The target is a gamma-butyrobetaine hydroxylase-like N-terminal domain-containing protein from Chloroflexota.

Target sequence: MAEPKYEPRSINVQEEGMYVLWQDGKQFLLAHKILRGNCNCASCVDEMTHVRHVGVEDVADNIKIEDILEIGNYAVGILFSDLHDTGIFPFKHIRTLCEGEGQEVA

Starting nanobody, numbered sequentially along the chain: QVQLVESGGGLVQPGGSLRLSCAASGFTVRDNRMTWVRQAPGKGPEWIAVIGYYITGYRTDSTKGRFTISRDNAKNTLYLQMTSLKPEDTALYYCAKELGMKREHEYRGPGTQVTVSS

Here is the predicted structure of the unmutated complex.
């Protein structure tokens, strides 16, 4: 069984960002720019050194999620408006972003 | 045989509401990526909402929070609740089973007409 805090109940993409309701009952809003700037694909983070090449400060303020695809039962793939589509976001990574960079919603 | 059949369209006055249904057979709606798409005369198709196992998404610049996608897994049926309807919402609305990103439809229904007019 997955831990409830790492299993989403719903993921809802809206104009202001991505809302995630978790099975532990907490809900967060993640801004589009936060998700894009925290992509961990090989174009964004060097595989050998782990140095981040593309961070939040490098992302346009008007970046948007264009599409979102479920990958198995553990991640989502996200297409962004800058045509970046190599981002795979495991649910554990998304929860970590929610707690560190997200806005908890009542 | 895979089949998608939409219903619930019609003539409605501005400000009104409609609930569209999409009955599916030959596959399970819960297990698949499903969308609502609309097409007005002389325009290309416009996707408006998507639902997957965990996800929902909306084209919020055109719907502005007025539309809600949902499903009933026991009835294998997809829904689009539309409120505060405007004349620019007039279109043929259809549901689709999508393969992935970029709006690639594996199957789609014939659609149901929504006309918003005084």
């Amino acid at each position: 069984m997955a831990e409830p805090k790492y299993e989403p109940r719903s993921i809802n993409v809206q104009e202001e960002g991505m809302y995630v309701l978790w099975q532990d009952g907490k809900q967060f809003l993640l801004a589009h720019k936060i998700l894009r700037g925290n992509c961990n694909c090989a174009s964004c983070v060097d595989e050998m050194t782990h140095v981040r090449h593309v961070g939040v400060e490098d992302v346009a303020d008007n970046i948007k999620i264009e599409d979102i695809l479920e990958i198995g039962n553990y991640a989502v793939g996200i297409l962004f408006s800058d045509l970046h589509d190599t981002g795979i976001f495991p649910f554990k990574h998304i929860r970590t972003l929610c707690e560190g960079e997200g806005q908890e919603v009542a | 045989q895979v089949q998608l059949v939409e219903s619930g369209g019609g003539l409605v006055q501005p400000g009104g509401s409609l609930r569209l249904s999409c009955a599916a057979s030959g596959f399970t709606v819960r297990d698949n990526r499903m969308t609502w798409v609309r097409q007005a005369p002389g325009k290309g198709p416009e996707w408006i909402a998507v639902i997957g196992y965990y996800i929902t998404g909306y084209r919020t610049d055109s719907t502005k929070g007025r539309f809600t996608i949902s499903r009933d897994n026991a009835k294998n049926t997809l829904y689009l609740q539309m409120t505060s309807l405007k004349p620019e919402d007039t279109a043929l609305y259809y549901c689709a089973k999508e393969l992935g990103m970029k709006r690639e439809h594996e199957y789609r229904g014939p659609g149901t007409q929504v006309t918003v007019s005084s």

All structures and binding outcomes here are computed predictions, and none has been measured in an experiment.

Candidate 1 makes T56R and M101Y in the starting nanobody, which serves as the reference until a candidate beats it. Predicted binding is reduced. In the reference, T56 in CDR2 pairs its backbone with target strand residues I11 and V13 and hydrogen-bonds to target N12, while M101 in CDR3 rests against target D67 and L69. The candidate cannot be placed reliably on the target. Both new side chains are bulkier and may crowd their sites, but their effects cannot be separated.

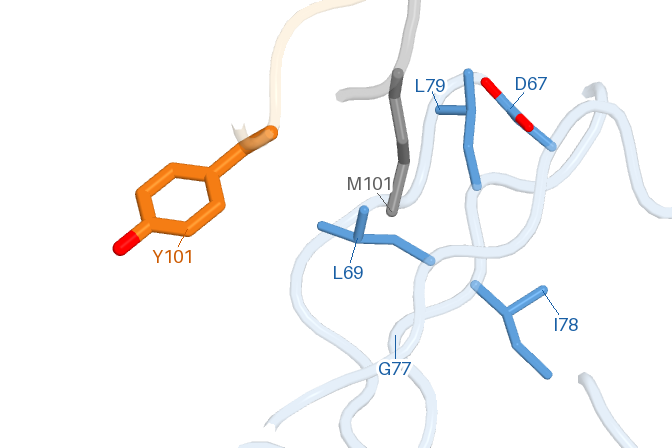
M101Y overlaid on the reference pose near target D67, L69 and I78, with the old side chain gray, the new one orange and target residues blue. The close-ups each come from a single predicted structure, whose polar contacts are dashed; a bond that most other predictions lack is treated as absent in the text.

With T56V and R103G, candidate 2 leaves predicted binding essentially unchanged. Valine has threonine's branched shape without its hydroxyl, so it keeps the backbone bonds to target I11 and V13 and drops the bond to N12. Glycine at CDR3 position 103 gives up a salt bridge to target D67. Neither lost interaction appears essential, and the reference stays.

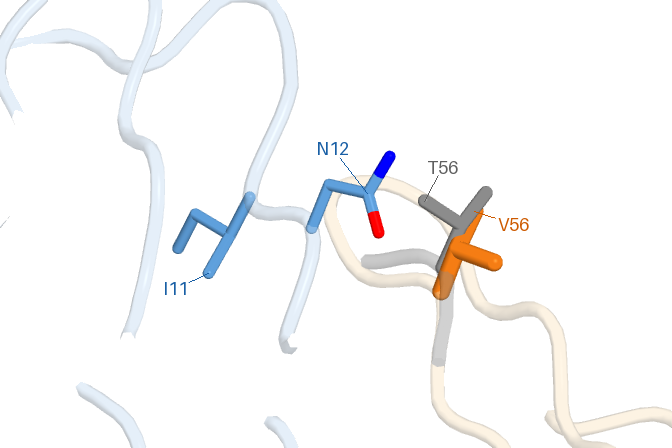
T56V beside target I11 and N12.

Candidate 3 combines R33W and Y58S, and predicted affinity falls. The binder's R33, in CDR1, normally forms a salt bridge with target D67 and a hydrogen bond to the backbone of target I68; Y58, in CDR2, lies against target Q14. No dependable binding mode emerges for the candidate. Tryptophan cannot supply arginine's positive charge, which is a plausible cause, though losing the tyrosine ring may also matter.

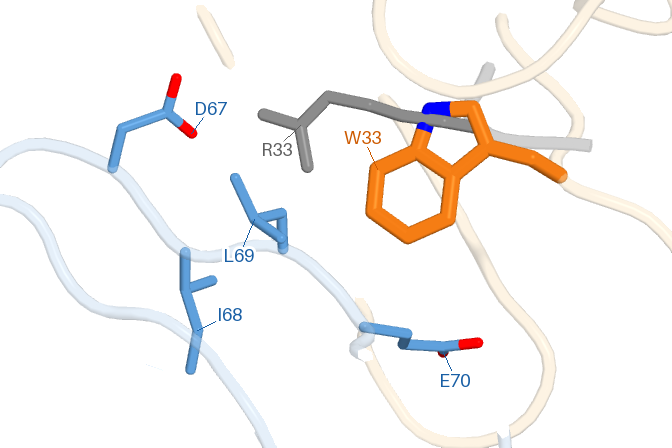
R33W with target D67, I68, L69 and E70.

Y54S and T56H, paired in candidate 4, are predicted to weaken binding. Y54 in CDR2 sets its ring against target P8, I11, E70 and F91, and its backbone hydrogen-bonds to I11 and E70. Serine is probably too small and polar to cover this largely hydrophobic patch, and histidine may fit poorly where threonine runs alongside the target strand. The modelled complex is too uncertain to show what either new residue touches.

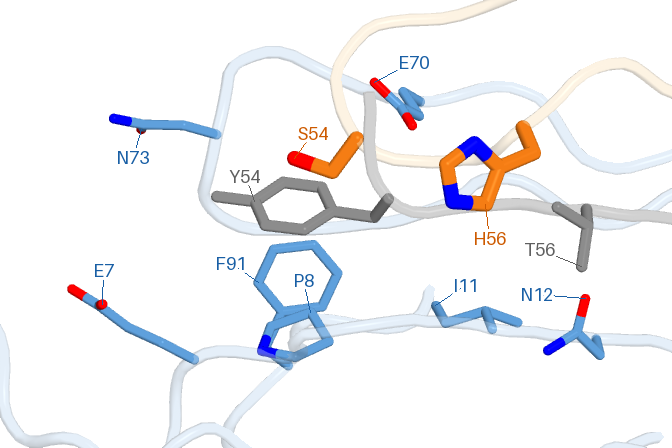
Y54S and T56H among target P8, I11, N12, E70 and F91.

Candidate 5 carries Y54L and R103Y, and predicted affinity stays about level. Leucine still reaches target P8 and F91 and keeps both backbone hydrogen bonds, suggesting that an aliphatic side chain can stand in for the ring. The binder's Y103 has no lasting contact to replace the salt bridge with target D67, while its K64 now touches target E15. For a second time, R103 looks dispensable. Neither mutation is carried forward.

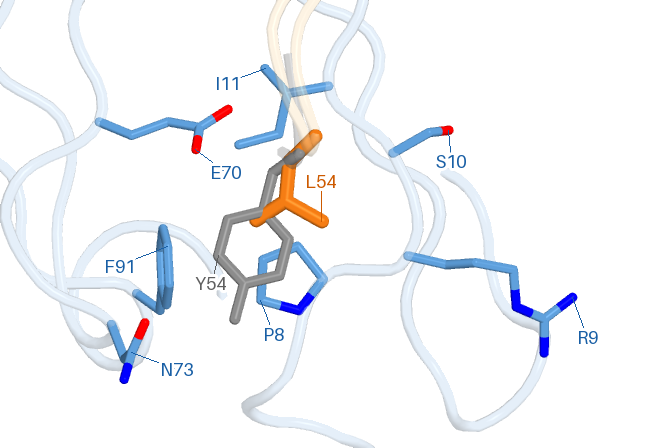
Y54L near target P8, I11, E70 and F91.

In candidate 6, Y54G and I55F are expected to hurt binding. The reference's I55, in CDR2, sits among target I11, I68 and E70 and bonds to E70 through its backbone. Glycine removes the neighbouring side chain that covers target P8 and F91 and makes the loop more flexible, while phenylalanine asks for more room at position 55. Either could explain why the nanobody no longer settles into a credible position.

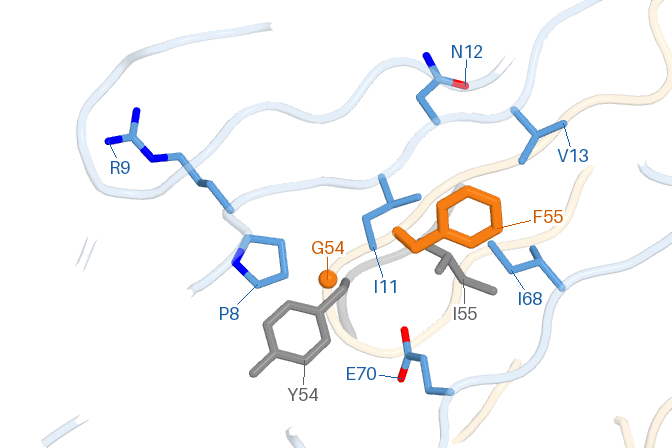
Y54G and I55F superimposed on the reference pose, with target P8, I11, I68 and E70.

Candidate 7 pairs Y54G with I55L, and predicted binding is reduced. Its placement on the target is also unresolved, although leucine is the same size as the isoleucine it replaces. Suspicion therefore falls on the shared glycine, which has nothing to offer the hydrophobic patch. Y54G is not tested alone, however, and the altered branching at position 55 could contribute.

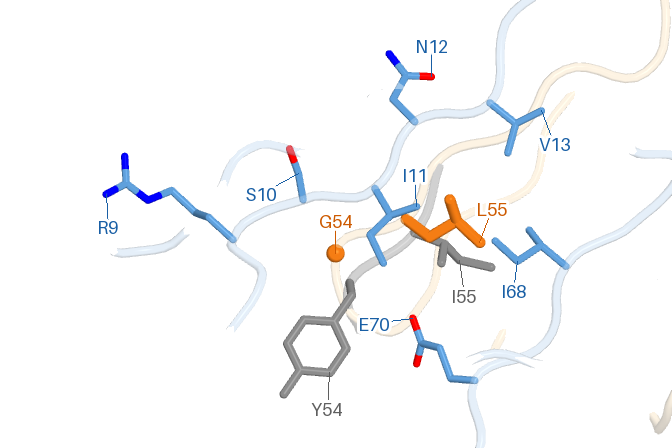
Y54G and I55L laid over the reference pose, with target I11, V13, I68 and E70.

Candidate 8 introduces Y54N and M101H, which are predicted to weaken binding. Both put a more polar side chain where the reference makes packing contacts: position 54 against target P8, I11 and F91, and position 101 against target D67 and L69. Burying polar groups without partners is costly, which may explain the result, but the prediction yields no trustworthy contacts to check this against.

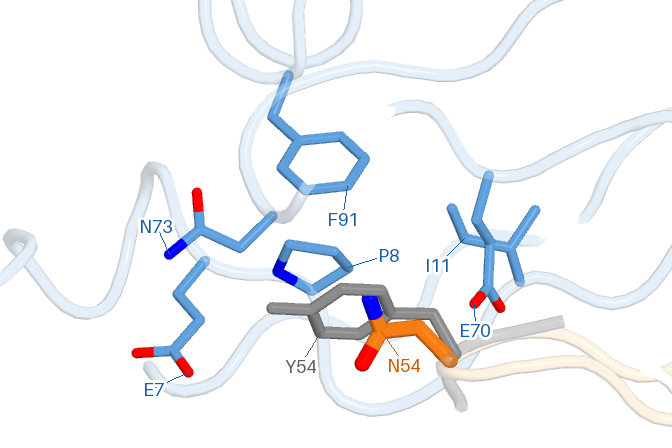
Y54N overlaid on the reference pose near target P8, I11, E70 and F91.

With Y53R and Y54F in candidate 9, predicted affinity rises. Y53 in CDR2 holds target E70 only through its backbone. Arginine keeps that bond and adds a salt bridge to E70, along with hydrogen bonds to target N73 and the backbone of G72. Phenylalanine at position 54 retains the tyrosine's contacts and also reaches target V76, although the binder's I55 loses touch with target I11. Better charge pairing and a more hydrophobic ring may both contribute. This candidate becomes the reference.

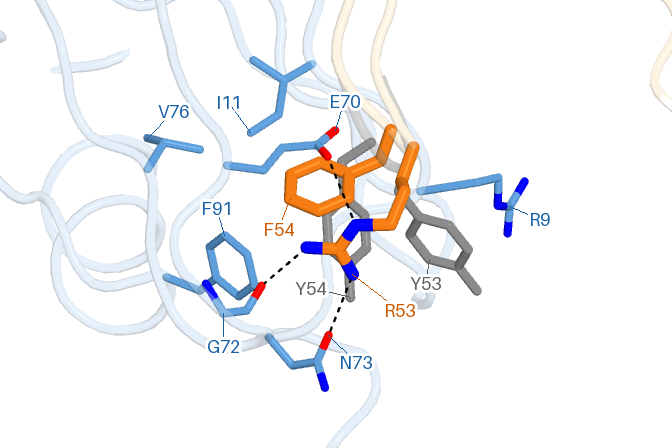
Y53R and Y54F with target I11, E70, G72, N73, V76 and F91.

Candidate 10 applies F54L and I55V to the new reference, and predicted binding is about the same. Leucine keeps target P8, E70 and F91 within reach but loses I11 and V76. Valine picks up target I11 while still touching I68 and E70, which may compensate. Elsewhere, binder R53 loses its bond to target G72, and framework T60 leaves target Q14 and E15. Candidate 9 remains the reference.

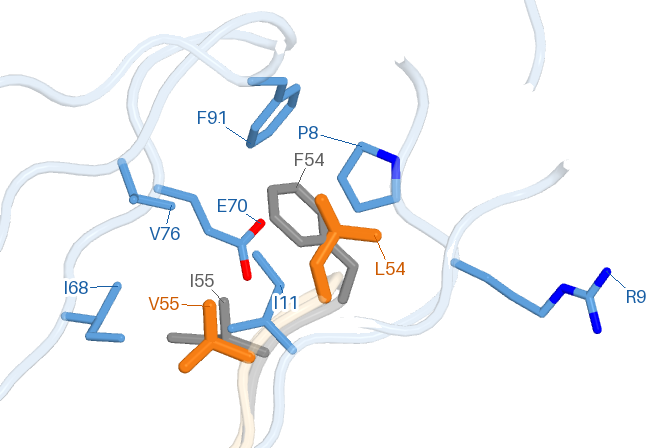
F54L and I55V among target P8, I11, I68, E70, V76 and F91.

I55P and Y58I, in candidate 11, are predicted to weaken binding severely. In the reference, binder Y58 only grazes target N12, V13 and Q14, whereas I55 contacts target I68 and makes a backbone hydrogen bond to E70. Proline has no amide hydrogen and restricts backbone shape, so it could disrupt this part of CDR2. That remains an inference, since two residues change and no reliable complex is obtained.

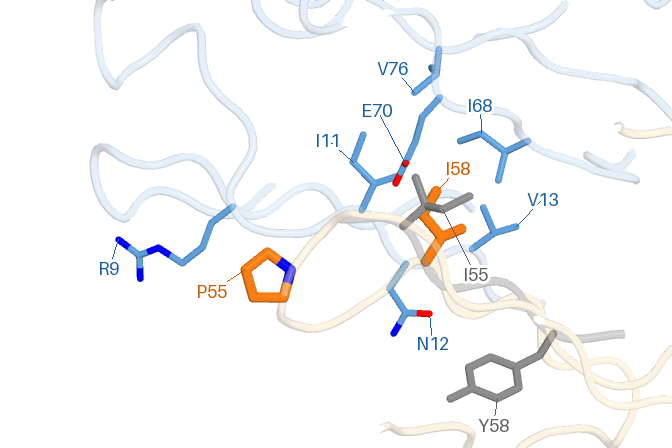
I55P and Y58I superimposed on the reference pose, with target I11, N12, V13, I68 and E70.

Candidate 12 makes F54L and Y58P, and predicted binding is improved. Leucine makes the same contacts as in candidate 10, and proline sits against target V13, which the tyrosine only brushed. Binder R59 gains a salt bridge to target D67, and binder I55 regains target I11. The binder's R53 again loses target G72, and its T60 loses target Q14 and E15. Proline may favor a loop shape that suits this surface, though no candidate tests it alone. Both mutations pass into the reference.

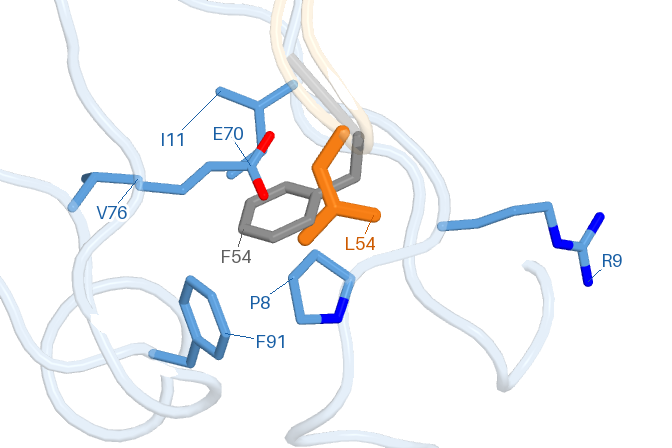
F54L beside target P8, I11, E70, V76 and F91.

Candidate 13 carries R53N and L54N, and predicted affinity falls sharply. Asparagine at position 53 is uncharged and cannot reproduce arginine's salt bridge with target E70. At position 54 it is close to leucine in size but would present a polar amide to target P8 and F91. The nanobody's position becomes uncertain, and either change, or both, could be responsible.

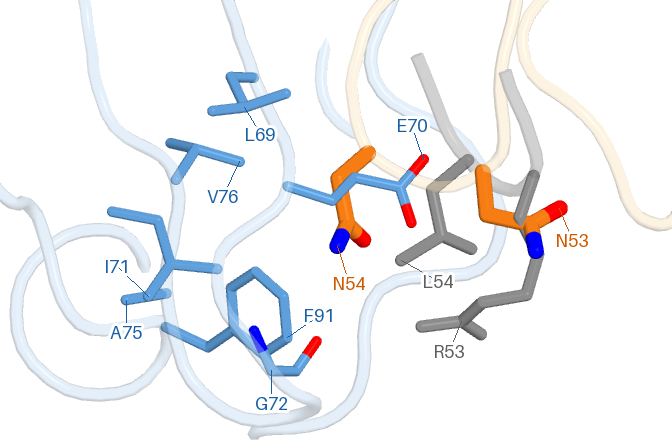
R53N and L54N laid over the reference pose, with target L69, E70, G72, V76 and F91.

The single mutation in candidate 14, I55S, is predicted to strengthen binding. Serine preserves isoleucine's contacts with target I11, I68 and E70 and its backbone bond to E70, then adds another hydrogen bond to that glutamate. A small hydroxyl donor suits a site next to a carboxylate, which probably explains the gain.

The surrounding contacts shift as well. Binder G65 forms a backbone hydrogen bond to target E15, and binder M101 reaches target I78. Against this, the binder's R53 loses its salt bridge to target E70, its L54 leaves target F91, and its D61 approaches the similarly charged target E15. Candidate 14 is now the reference.

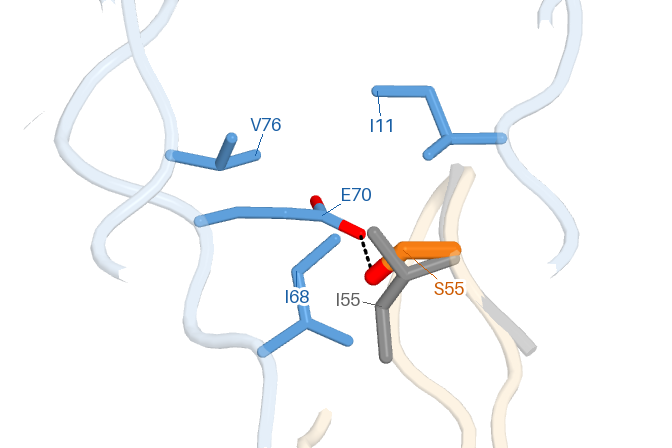
I55S with target I11, I68, E70 and V76.

Candidate 15 makes S55V, and predicted binding is reduced. Valine touches the same three target residues and keeps the backbone bond, but its side chain cannot hydrogen-bond to target E70. Binder R53 and L54 recover their salt bridge to target E70 and contact with target F91, and binder P58 reaches target E66. Meanwhile binder T56, R59 and G65 lose their polar links to target N12, D67 and E15, respectively. Serine outperforms both isoleucine and valine in single changes, which supports a role for its hydroxyl, and it stays.

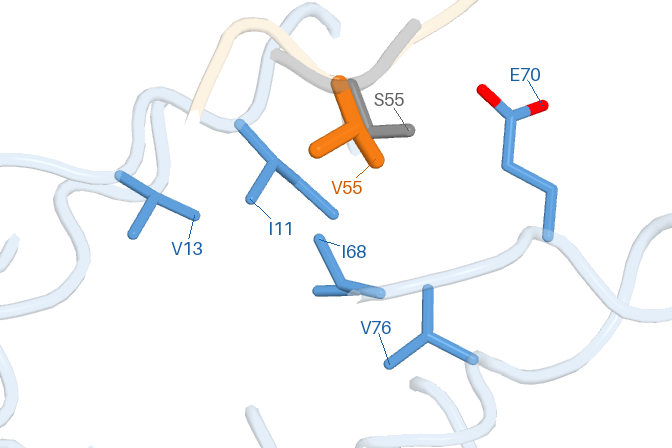
S55V near target I11, V13, I68, E70 and V76.

In candidate 16, G52A and L54N are expected to hurt binding greatly. G52 in CDR2 lies at the edge of contact with target E70, so even a methyl group might disturb the hydrogen bonds nearby. Binder L54 rests against E70 and bonds through its backbone to target I11 and E70. The candidate has no well-defined position on the target. This is true of every candidate with asparagine at position 54, although each carries a second mutation.

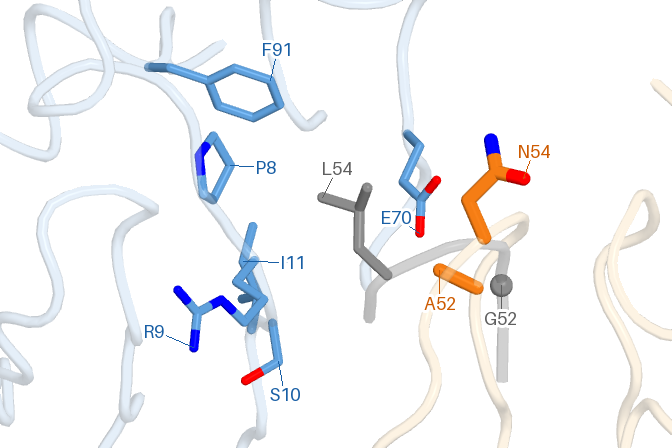
G52A and L54N overlaid on the reference pose, with target P8, I11, E70 and F91.

Candidate 17 introduces G57W, and predicted affinity falls steeply. The CDR2 glycine makes only a glancing contact with target V13. Tryptophan lies against target V13, D67 and I68 and hydrogen-bonds to D67 and the backbone of E66. In exchange, binder R33 and S55 lose their packing against target L69 and E70, respectively, and binder G65 loses its bond to target E15. The contacts alone do not explain so large a drop; the ring may displace its neighbours, or the loop may need glycine's backbone freedom.

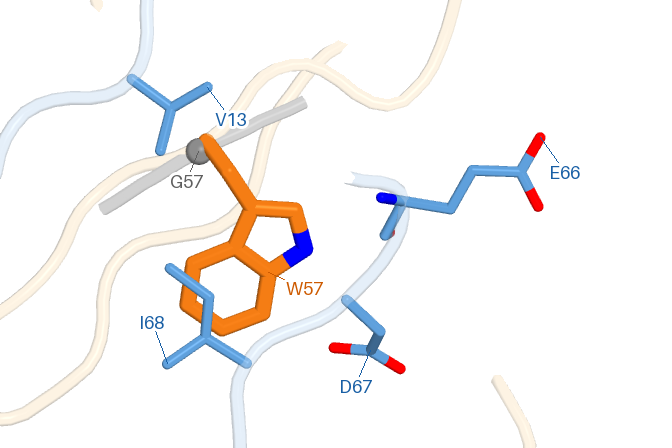
G57W among target V13, E66, D67 and I68.

The best design overall is candidate 14, which differs from the start by Y53R, Y54L, I55S and Y58P, all in CDR2. Its predicted binding is much improved over the starting nanobody, and its interface is modelled with moderate confidence.

Final sequence: QVQLVESGGGLVQPGGSLRLSCAASGFTVRDNRMTWVRQAPGKGPEWIAVIGRLSTGPRTDSTKGRFTISRDNAKNTLYLQMTSLKPEDTALYYCAKELGMKREHEYRGPGTQVTVSS

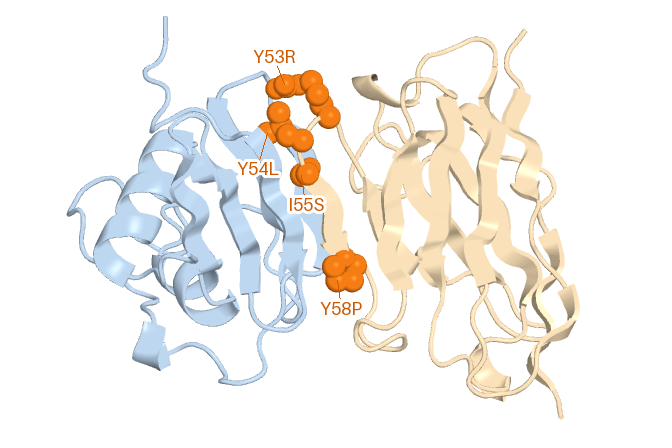
The whole final complex, with the target pale blue, the binder pale orange and the side chains that differ from the start as orange spheres.

Against this target, the predictions favor a binder whose CDR2 backbone carries the interface, with positions 54 and 56 pairing with the target strand at I11 and V13, and positions 53 to 55 bonding to target E70. The clearest side-chain preferences are serine at 55, which gives E70 another hydrogen bond, and glycine over tryptophan at 57. Position 54 appears to need a sizeable hydrophobic or aromatic residue, with leucine, phenylalanine and tyrosine all accepted. Arginine at 53 and proline at 58 each belong to a favorable pair of mutations, and position 56 accommodates a compact branched residue such as threonine or valine.

Around that core, the favored design offers target D67 positive charge from binder R33 and R59, and lays the flexible, nonpolar M101 across the target strands near L69 and I78. Binder R103 seems replaceable. The predictions argue against bulk at 57 and against giving up the hydroxyl at 55. On the weaker evidence of paired mutations, they also disfavor glycine or small polar residues at 54, proline at 55, large residues at 56, aromatic rings at 101 and loss of the charge at 33.